An acidic protein surface built largely from loops poses an awkward chemical problem. Its carboxylates and exposed backbone are already well served by water, so a binder has to repay the cost of displacing that water while finding what nonpolar surface it can. The site here, on a putative arsenate reductase, was of this kind, and the starting binder was a helical miniprotein of 94 residues. None of these binders was made or assayed; all structures and binding effects are predictions.

Target sequence: MSADSTTKFGFVCVQNAGRSQMSTAFAERERERRDLEDSVEILTGGTHPADHVHEEVVEVMGEEGFDLSERTPREVSTDELESCDIVATMGCSTLELDAETVDVRDWALDDPDGQEMEQVREIRDDIEQRVVDLFDEFNPDD

Starting binder sequence: SEEEERERRLREYRMKLVQEGMKVFREEFKPVMKKWRERYGLTSAEVKRIWKAANKTFRQSLYRALKRAETPEEQYRVFEEHKRILERVMRALQ

Here is the predicted structure of the unmutated complex.
Amino acid sequence: MSADSTTKFGFVCVQNAGRSQMSTAFAERERERRDLEDSVEILTGGTHPADHVHEEVVEVMGEEGFDLSERTPREVSTDELESCDIVATMGCSTLELDAETVDVRDWALDDPDGQEMEQVREIRDDIEQRVVDLFDEFNPDD
Amino acid sequence: SEEEERERRLREYRMKLVQEGMKVFREEFKPVMKKWRERYGLTSAEVKRIWKAANKTFRQSLYRALKRAETPEEQYRVFEEHKRILERVMRALQ
């Protein structure tokens, strides 16, 4: 019962310092906003994690009311990712997941590291919309 | 080797087609679930359970059929057949 009604999302990029961190933050907000804390689990990580969230990412997410400065990138395994119902991958082309086991979504998003702030904001806004759409899939609007 | 490269290309195209098929699934499933929620008064838990079962069923069917295909042309025909059937079934369920 509970396992069948629980949905687990994975958000993975190379460094876990930009795209997947922004995705996770927006997903946590959607989970809270929709009162889904008991039924949605969120996993994030990177294939080659950085030491900290990118400064430009902390900045643009701060504009949206998030504080990512204390988040710590972590490495994630294929076993962890294949335990999810859906995994969104973001620029980690060497990661091979078993598509029979998990619904893999290629969010072909540019790496925000080293880009101009307006480009980073565009990436952020794209991610926000993709996260909203993801949550709408299993709870479509009336 | 040439055989290893061929297998890699088939695997890559299979992944691409599964992802594309799941895009079609999302677009077709959304209106069905919206109508069923309204028509039958489904709870959030029921919606999630139905979503997970349908997602897994379609994905595994498409994946397994694509894995049996021996050429990219066969993979594409399998994909188109699954897409056509999905569209027909989902429309009938509305």

Each variant was built on, and compared with, the best design up to that point, called the parent sequence.

The first variant combined K34H/A45T. Binder K34, in helix 1, only grazed target P140 and D141, while A45, in helix 2, brushed target S5. With the parent sequence as the baseline, the pair left predicted affinity about level and was not kept. H34 made no lasting contact and T45 still only brushed S5, suggesting that both were too peripheral to matter much.

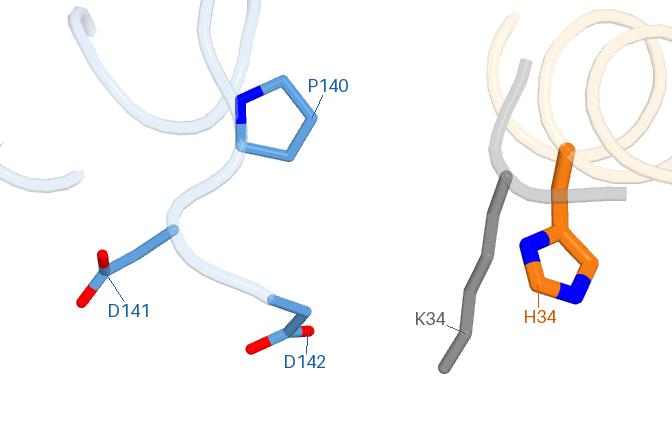
K34H near target P140, D141 and D142, with the old side chain in gray, the new one in orange and target residues in blue. The close-ups each come from a single predicted structure, whose polar contacts are dashed; the text counts only contacts that most of the models share.

W51Y changed a helix 2 tryptophan that rested against target I86, E137 and F138. Carrying it, the binder was predicted to bind much like the parent sequence, so W51 stayed. Tyrosine lost I86 but held the other two and hydrogen-bonded to E137, while binder R37 gained a salt bridge to target D141. The new polar contacts may have offset the smaller ring.

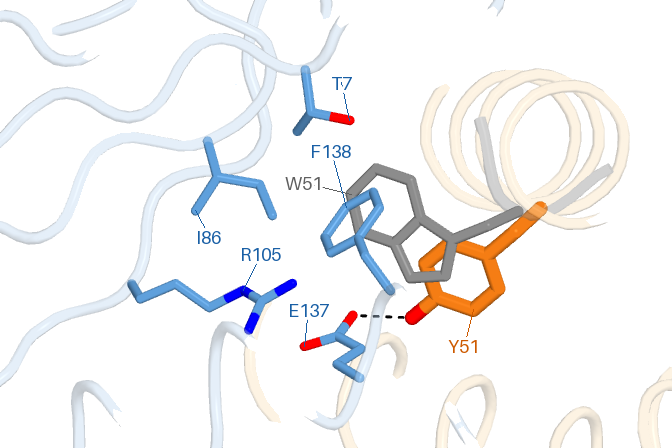
W51Y among target I86, E137 and F138.

In R37T/Y63H, the edits fell on a helix 1 arginine that skimmed target N139 and P140 and a helix 2 tyrosine that lay against target A99 and E100. The pair was roughly binding-neutral in the model and was set aside. T37 had no stable partner, whereas H63 kept both of the tyrosine's contacts and added a hydrogen bond to E100. A smaller ring could apparently cover the same stretch of loop.

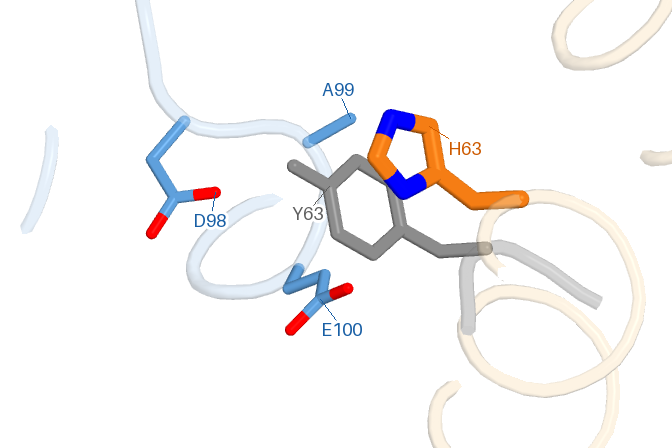
Y63H beside target D98, A99 and E100.

R11Y/R59E replaced two arginines. R11, in helix 1, formed a salt bridge with target E96; R59, in helix 2, hydrogen-bonded to the target backbone at A99 and E100 and lay along V102 and D103. The edits sharply lowered predicted affinity and were discarded. The variant could not be placed reliably on the target. Glutamate cannot donate arginine's hydrogen bonds and would probably be repelled by this acidic loop, though losing R11 may also have contributed.

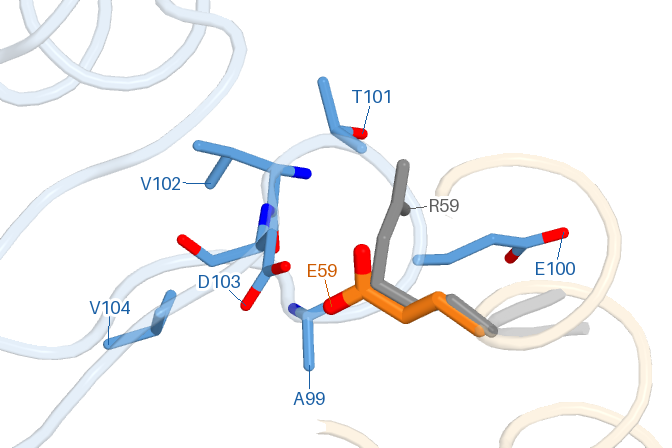
R59E, with the variant laid onto the earlier design's pose, beside target A99 through V104.

R59K/Y63K put lysines in place of the same backbone-binding arginine and the tyrosine covering target A99 and E100. This variant was expected to be a far weaker binder than the parent sequence and was dropped. Again no trustworthy binding arrangement emerged. Positive charge alone seemed insufficient: lysine has neither arginine's flat array of hydrogen-bond donors nor tyrosine's ring, and either loss could have mattered.

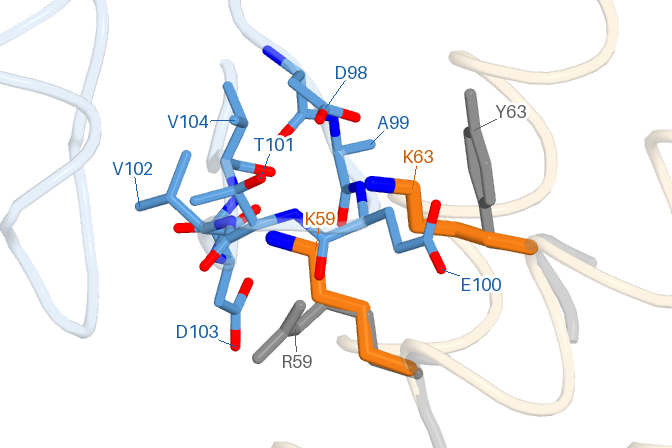
R59K/Y63K, with the variant laid onto the earlier design's pose, beside target D98 through V104.

N55A trimmed a helix 2 asparagine that hydrogen-bonded to target D103. The edit hindered predicted binding, and N55 was retained. The modelled complex was too uncertain to read contacts from, but a methyl group cannot make that bond, which may have helped align the helix with the target strand.

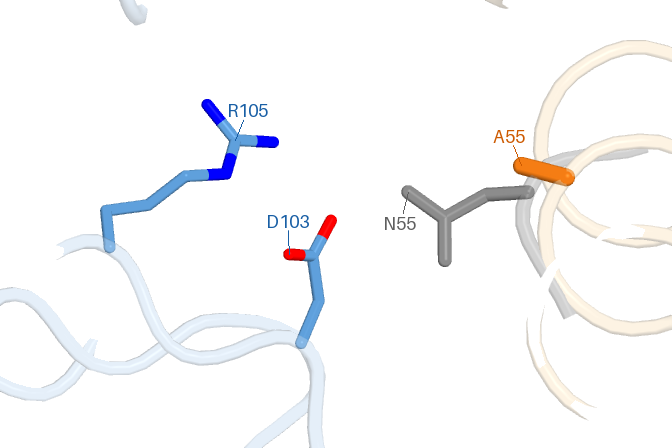
N55A near target D103 and R105.

R37K/V47K altered two residues at the margin of the target's C-terminal tail: R37 lightly touched N139 and P140, and V47, in helix 2, did the same with F138 and P140. The pair raised predicted affinity, and this variant became the parent sequence. K37 had no steady partner, but K47 lay against target D141 and formed a salt bridge with it. Reaching the acidic tail was a plausible source of the gain, although the edits were not tested apart.

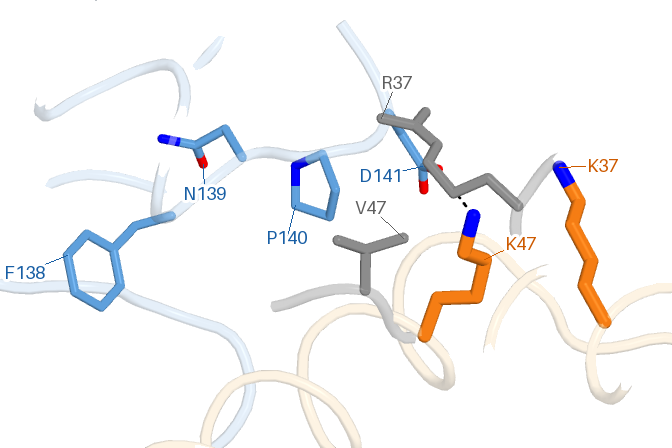
R37K/V47K beside target F138, N139, P140 and D141.

K47T/K48A then replaced that salt-bridging lysine and its neighbor, which hydrogen-bonded to target S39. Carrying both edits, the binder was predicted to be stronger, and both went forward. T47 made only glancing contact with target F138 and N139, while A48 settled against F138. Binder K30, M33 and S44 also picked up target D136, P140 and N139, respectively. Shorter side chains may have let the target's tail lie closer, outweighing the lost salt bridge.

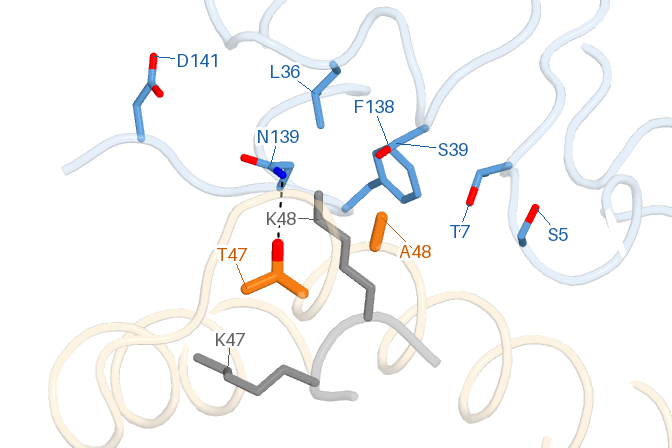
K47T/K48A near target S39, F138, N139 and D141.

R49A removed a helix 2 arginine that had touched target D4 in the starting design but had no persistent contact in the parent sequence. The edit was computed to hinder binding, and the variant was rejected. A49 had no partner either. Elsewhere, binder K30 lost target D136 and K37 gained a hydrogen bond to target N139. These contacts did not clearly explain the result.

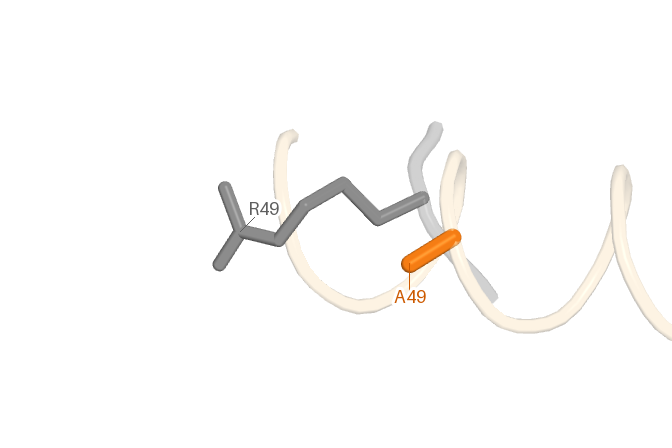
R49A, with no target residue close enough to be drawn.

R59V/Y63R returned to the acidic loop, where R59 bound the backbone of target E100 and leaned on V102 and D103, and Y63 covered target A99 and E100. Predicted affinity fell below that of the parent sequence, which was kept. R63 and binder R14 both formed salt bridges with E100, but V59 scarcely reached the target. Binder N55 also lost its bond to D103, and W51 its contact with target I86. Extra ion pairs apparently could not replace a close fit along the backbone.

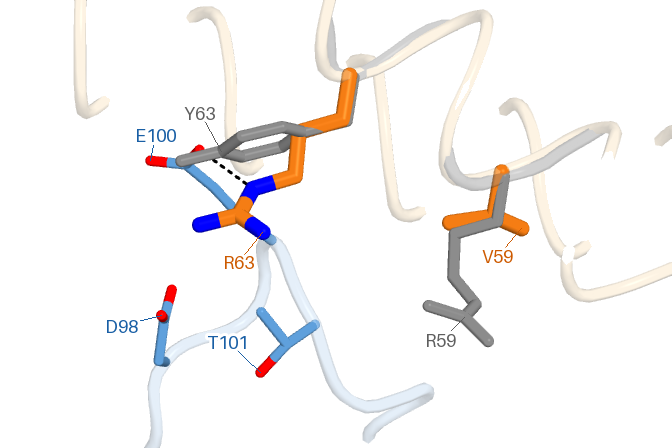
R59V/Y63R, with the old binder laid onto the new pose, near target D98, E100 and T101.

V18M/R49A lengthened a helix 1 valine that just reached target A99 and again removed the unpartnered R49. This variant was modelled as a stronger binder and became the parent sequence. M18 now nestled against A99. Binder W51 gained a hydrogen bond to target E137, and K37 and T47 engaged target N139, although R26 lost its salt bridge to E137. Since R49A alone had been unfavorable in the same background, the gain probably came from methionine's longer nonpolar reach.

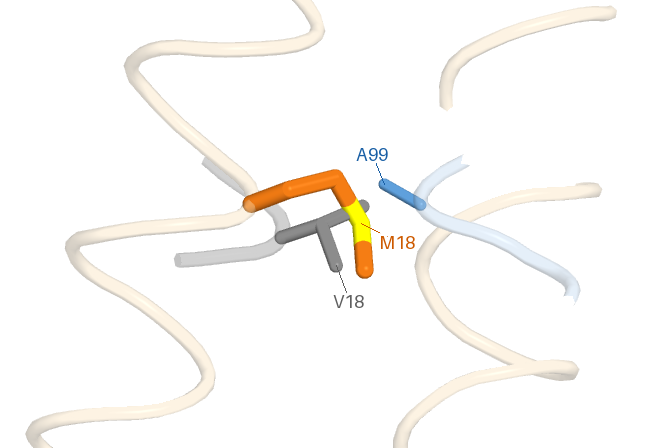
V18M beside target A99.

W51L replaced the tryptophan that now both hydrogen-bonded to target E137 and spanned I86, E137 and F138. The edit greatly hindered predicted binding and was discarded. Leucine still touched E137 and F138 but lost I86 and the hydrogen bond, and binder M33, K37 and S44 lost contacts with the target's tail. Tyrosine had earlier given up I86 at no evident cost, so the likelier problem was that leucine offered neither an aromatic face nor a hydrogen-bond donor.

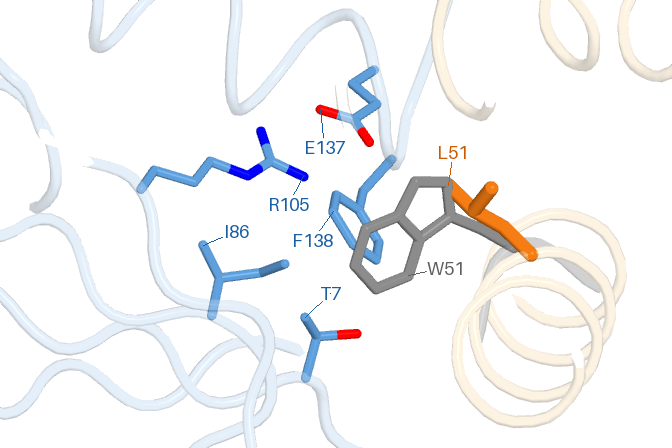
W51L among target I86, E137 and F138.

R26D reversed the charge of a helix 1 arginine that lay against target E137 and R105, close to the latter's positive charge. Relative to the parent sequence, it lowered computed affinity steeply, so R26 stayed. D26 formed a salt bridge with R105 but now sat beside the negative E137, and binder S44 and T47 lost their hold on target N139. The edit seemed to trade one repulsion for another, with a shorter side chain and a charge ill suited to an acidic surface.

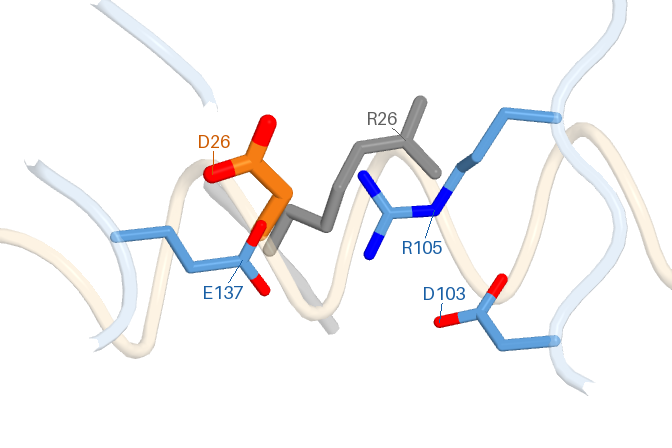
R26D near target D103, R105 and E137.

T47K restored lysine where threonine rested against target N139. With this single edit, the binder was predicted to be stronger, and the variant became the parent sequence. K47 kept the N139 contact, hydrogen-bonded to the backbone of target P140 and formed a salt bridge with D142, while binder K37 shifted its hydrogen bonding to the D141 backbone. A long cationic side chain appeared to suit the tail, hinting that the earlier K47T/K48A gain had owed more to K48A.

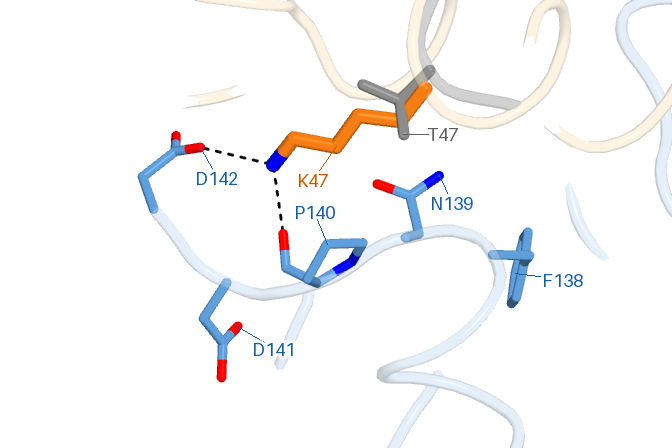
T47K beside target N139, P140, D141 and D142.

M33H/W51Y changed a helix 1 methionine lying on target P140, together with the tryptophan that contacted target D85, I86, E137 and F138. The pair hindered binding in the model and was not adopted. H33 touched F138 and P140 and bonded to the E137 backbone. Y51 kept the hydrogen bond to E137 but lost D85 and I86, and binder M18 came away from target A99. Because W51Y had once been neutral, either histidine was unfavorable or the larger ring mattered more in this background.

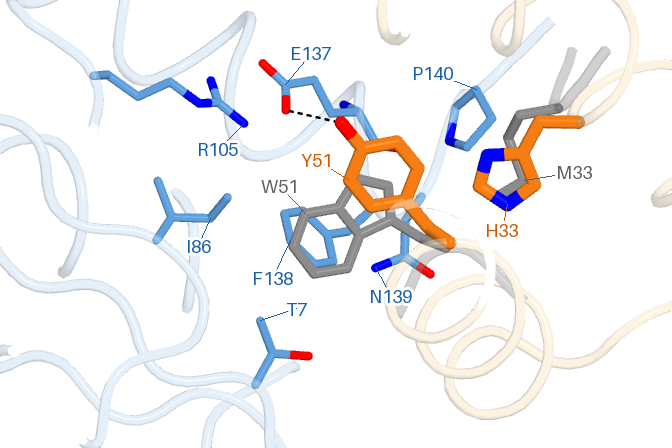
M33H/W51Y near target I86, E137, F138 and P140.

M15W/A48L enlarged two lightly engaged residues: M15, in helix 1, grazed target L97, and A48 now only skimmed target T7, F138 and N139. Predicted affinity stayed near baseline, and the parent sequence was retained. W15 found no stable contact. L48 pressed against target T7, S39 and F138, but binder K37 and S44 lost contacts with the tail, so gains and losses may have cancelled.

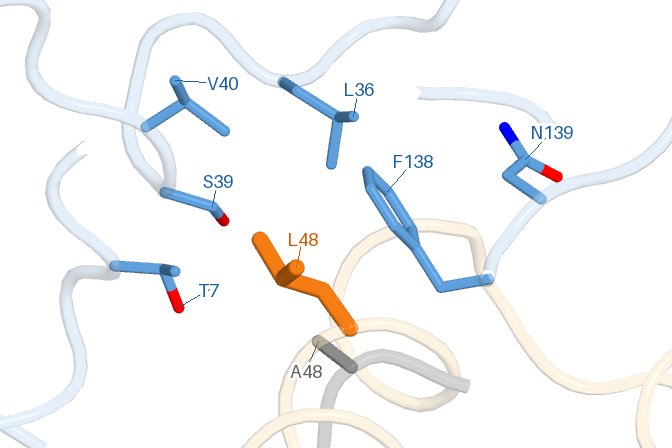
A48L among target T7, S39, F138 and N139.

The best design overall carried V18M/R37K/V47K/K48A/R49A relative to the start. It was predicted to bind far better than the starting binder, and its interface was modelled with confidence.

Final binder sequence: SEEEERERRLREYRMKLMQEGMKVFREEFKPVMKKWKERYGLTSAEKAAIWKAANKTFRQSLYRALKRAETPEEQYRVFEEHKRILERVMRALQ

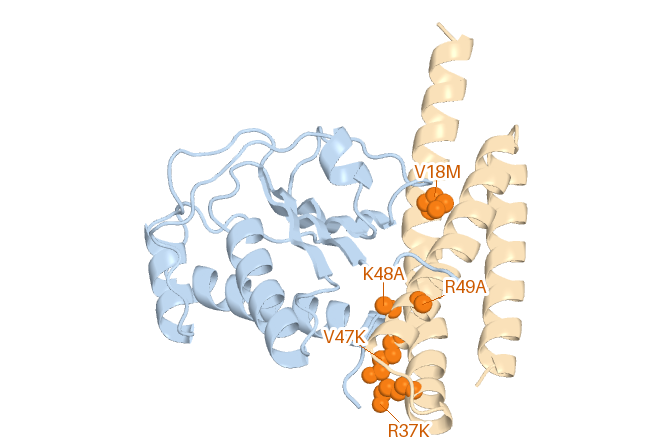
The final complex, with the target in pale blue, the binder in pale orange and the side chains that differ from the start as orange spheres.

Taken together, the predictions favored a binder with a hydrogen-bonding aromatic at position 51, facing target E137 and F138, with tryptophan the safest choice. They favored keeping N55 for target D103 and R59 for the backbone around target E100, although R59 was only ever changed alongside another residue. On the same loop, methionine at binder position 18 suited target A99, and a ring at 63, tyrosine or histidine, was compatible with covering A99 and E100. At the target's acidic tail, the preference was for lysine at binder position 47 beside a nonpolar residue at 48, where alanine sufficed.

The predictions argued against leucine at 51, alanine at 55, aspartate at 26 despite the nearby target R105, and every tested pair that removed R59. Added bulk at 15 and 48 brought no net benefit. New salt bridges accompanied better predicted binding only where the aromatic anchor and the surrounding hydrogen bonds were largely preserved.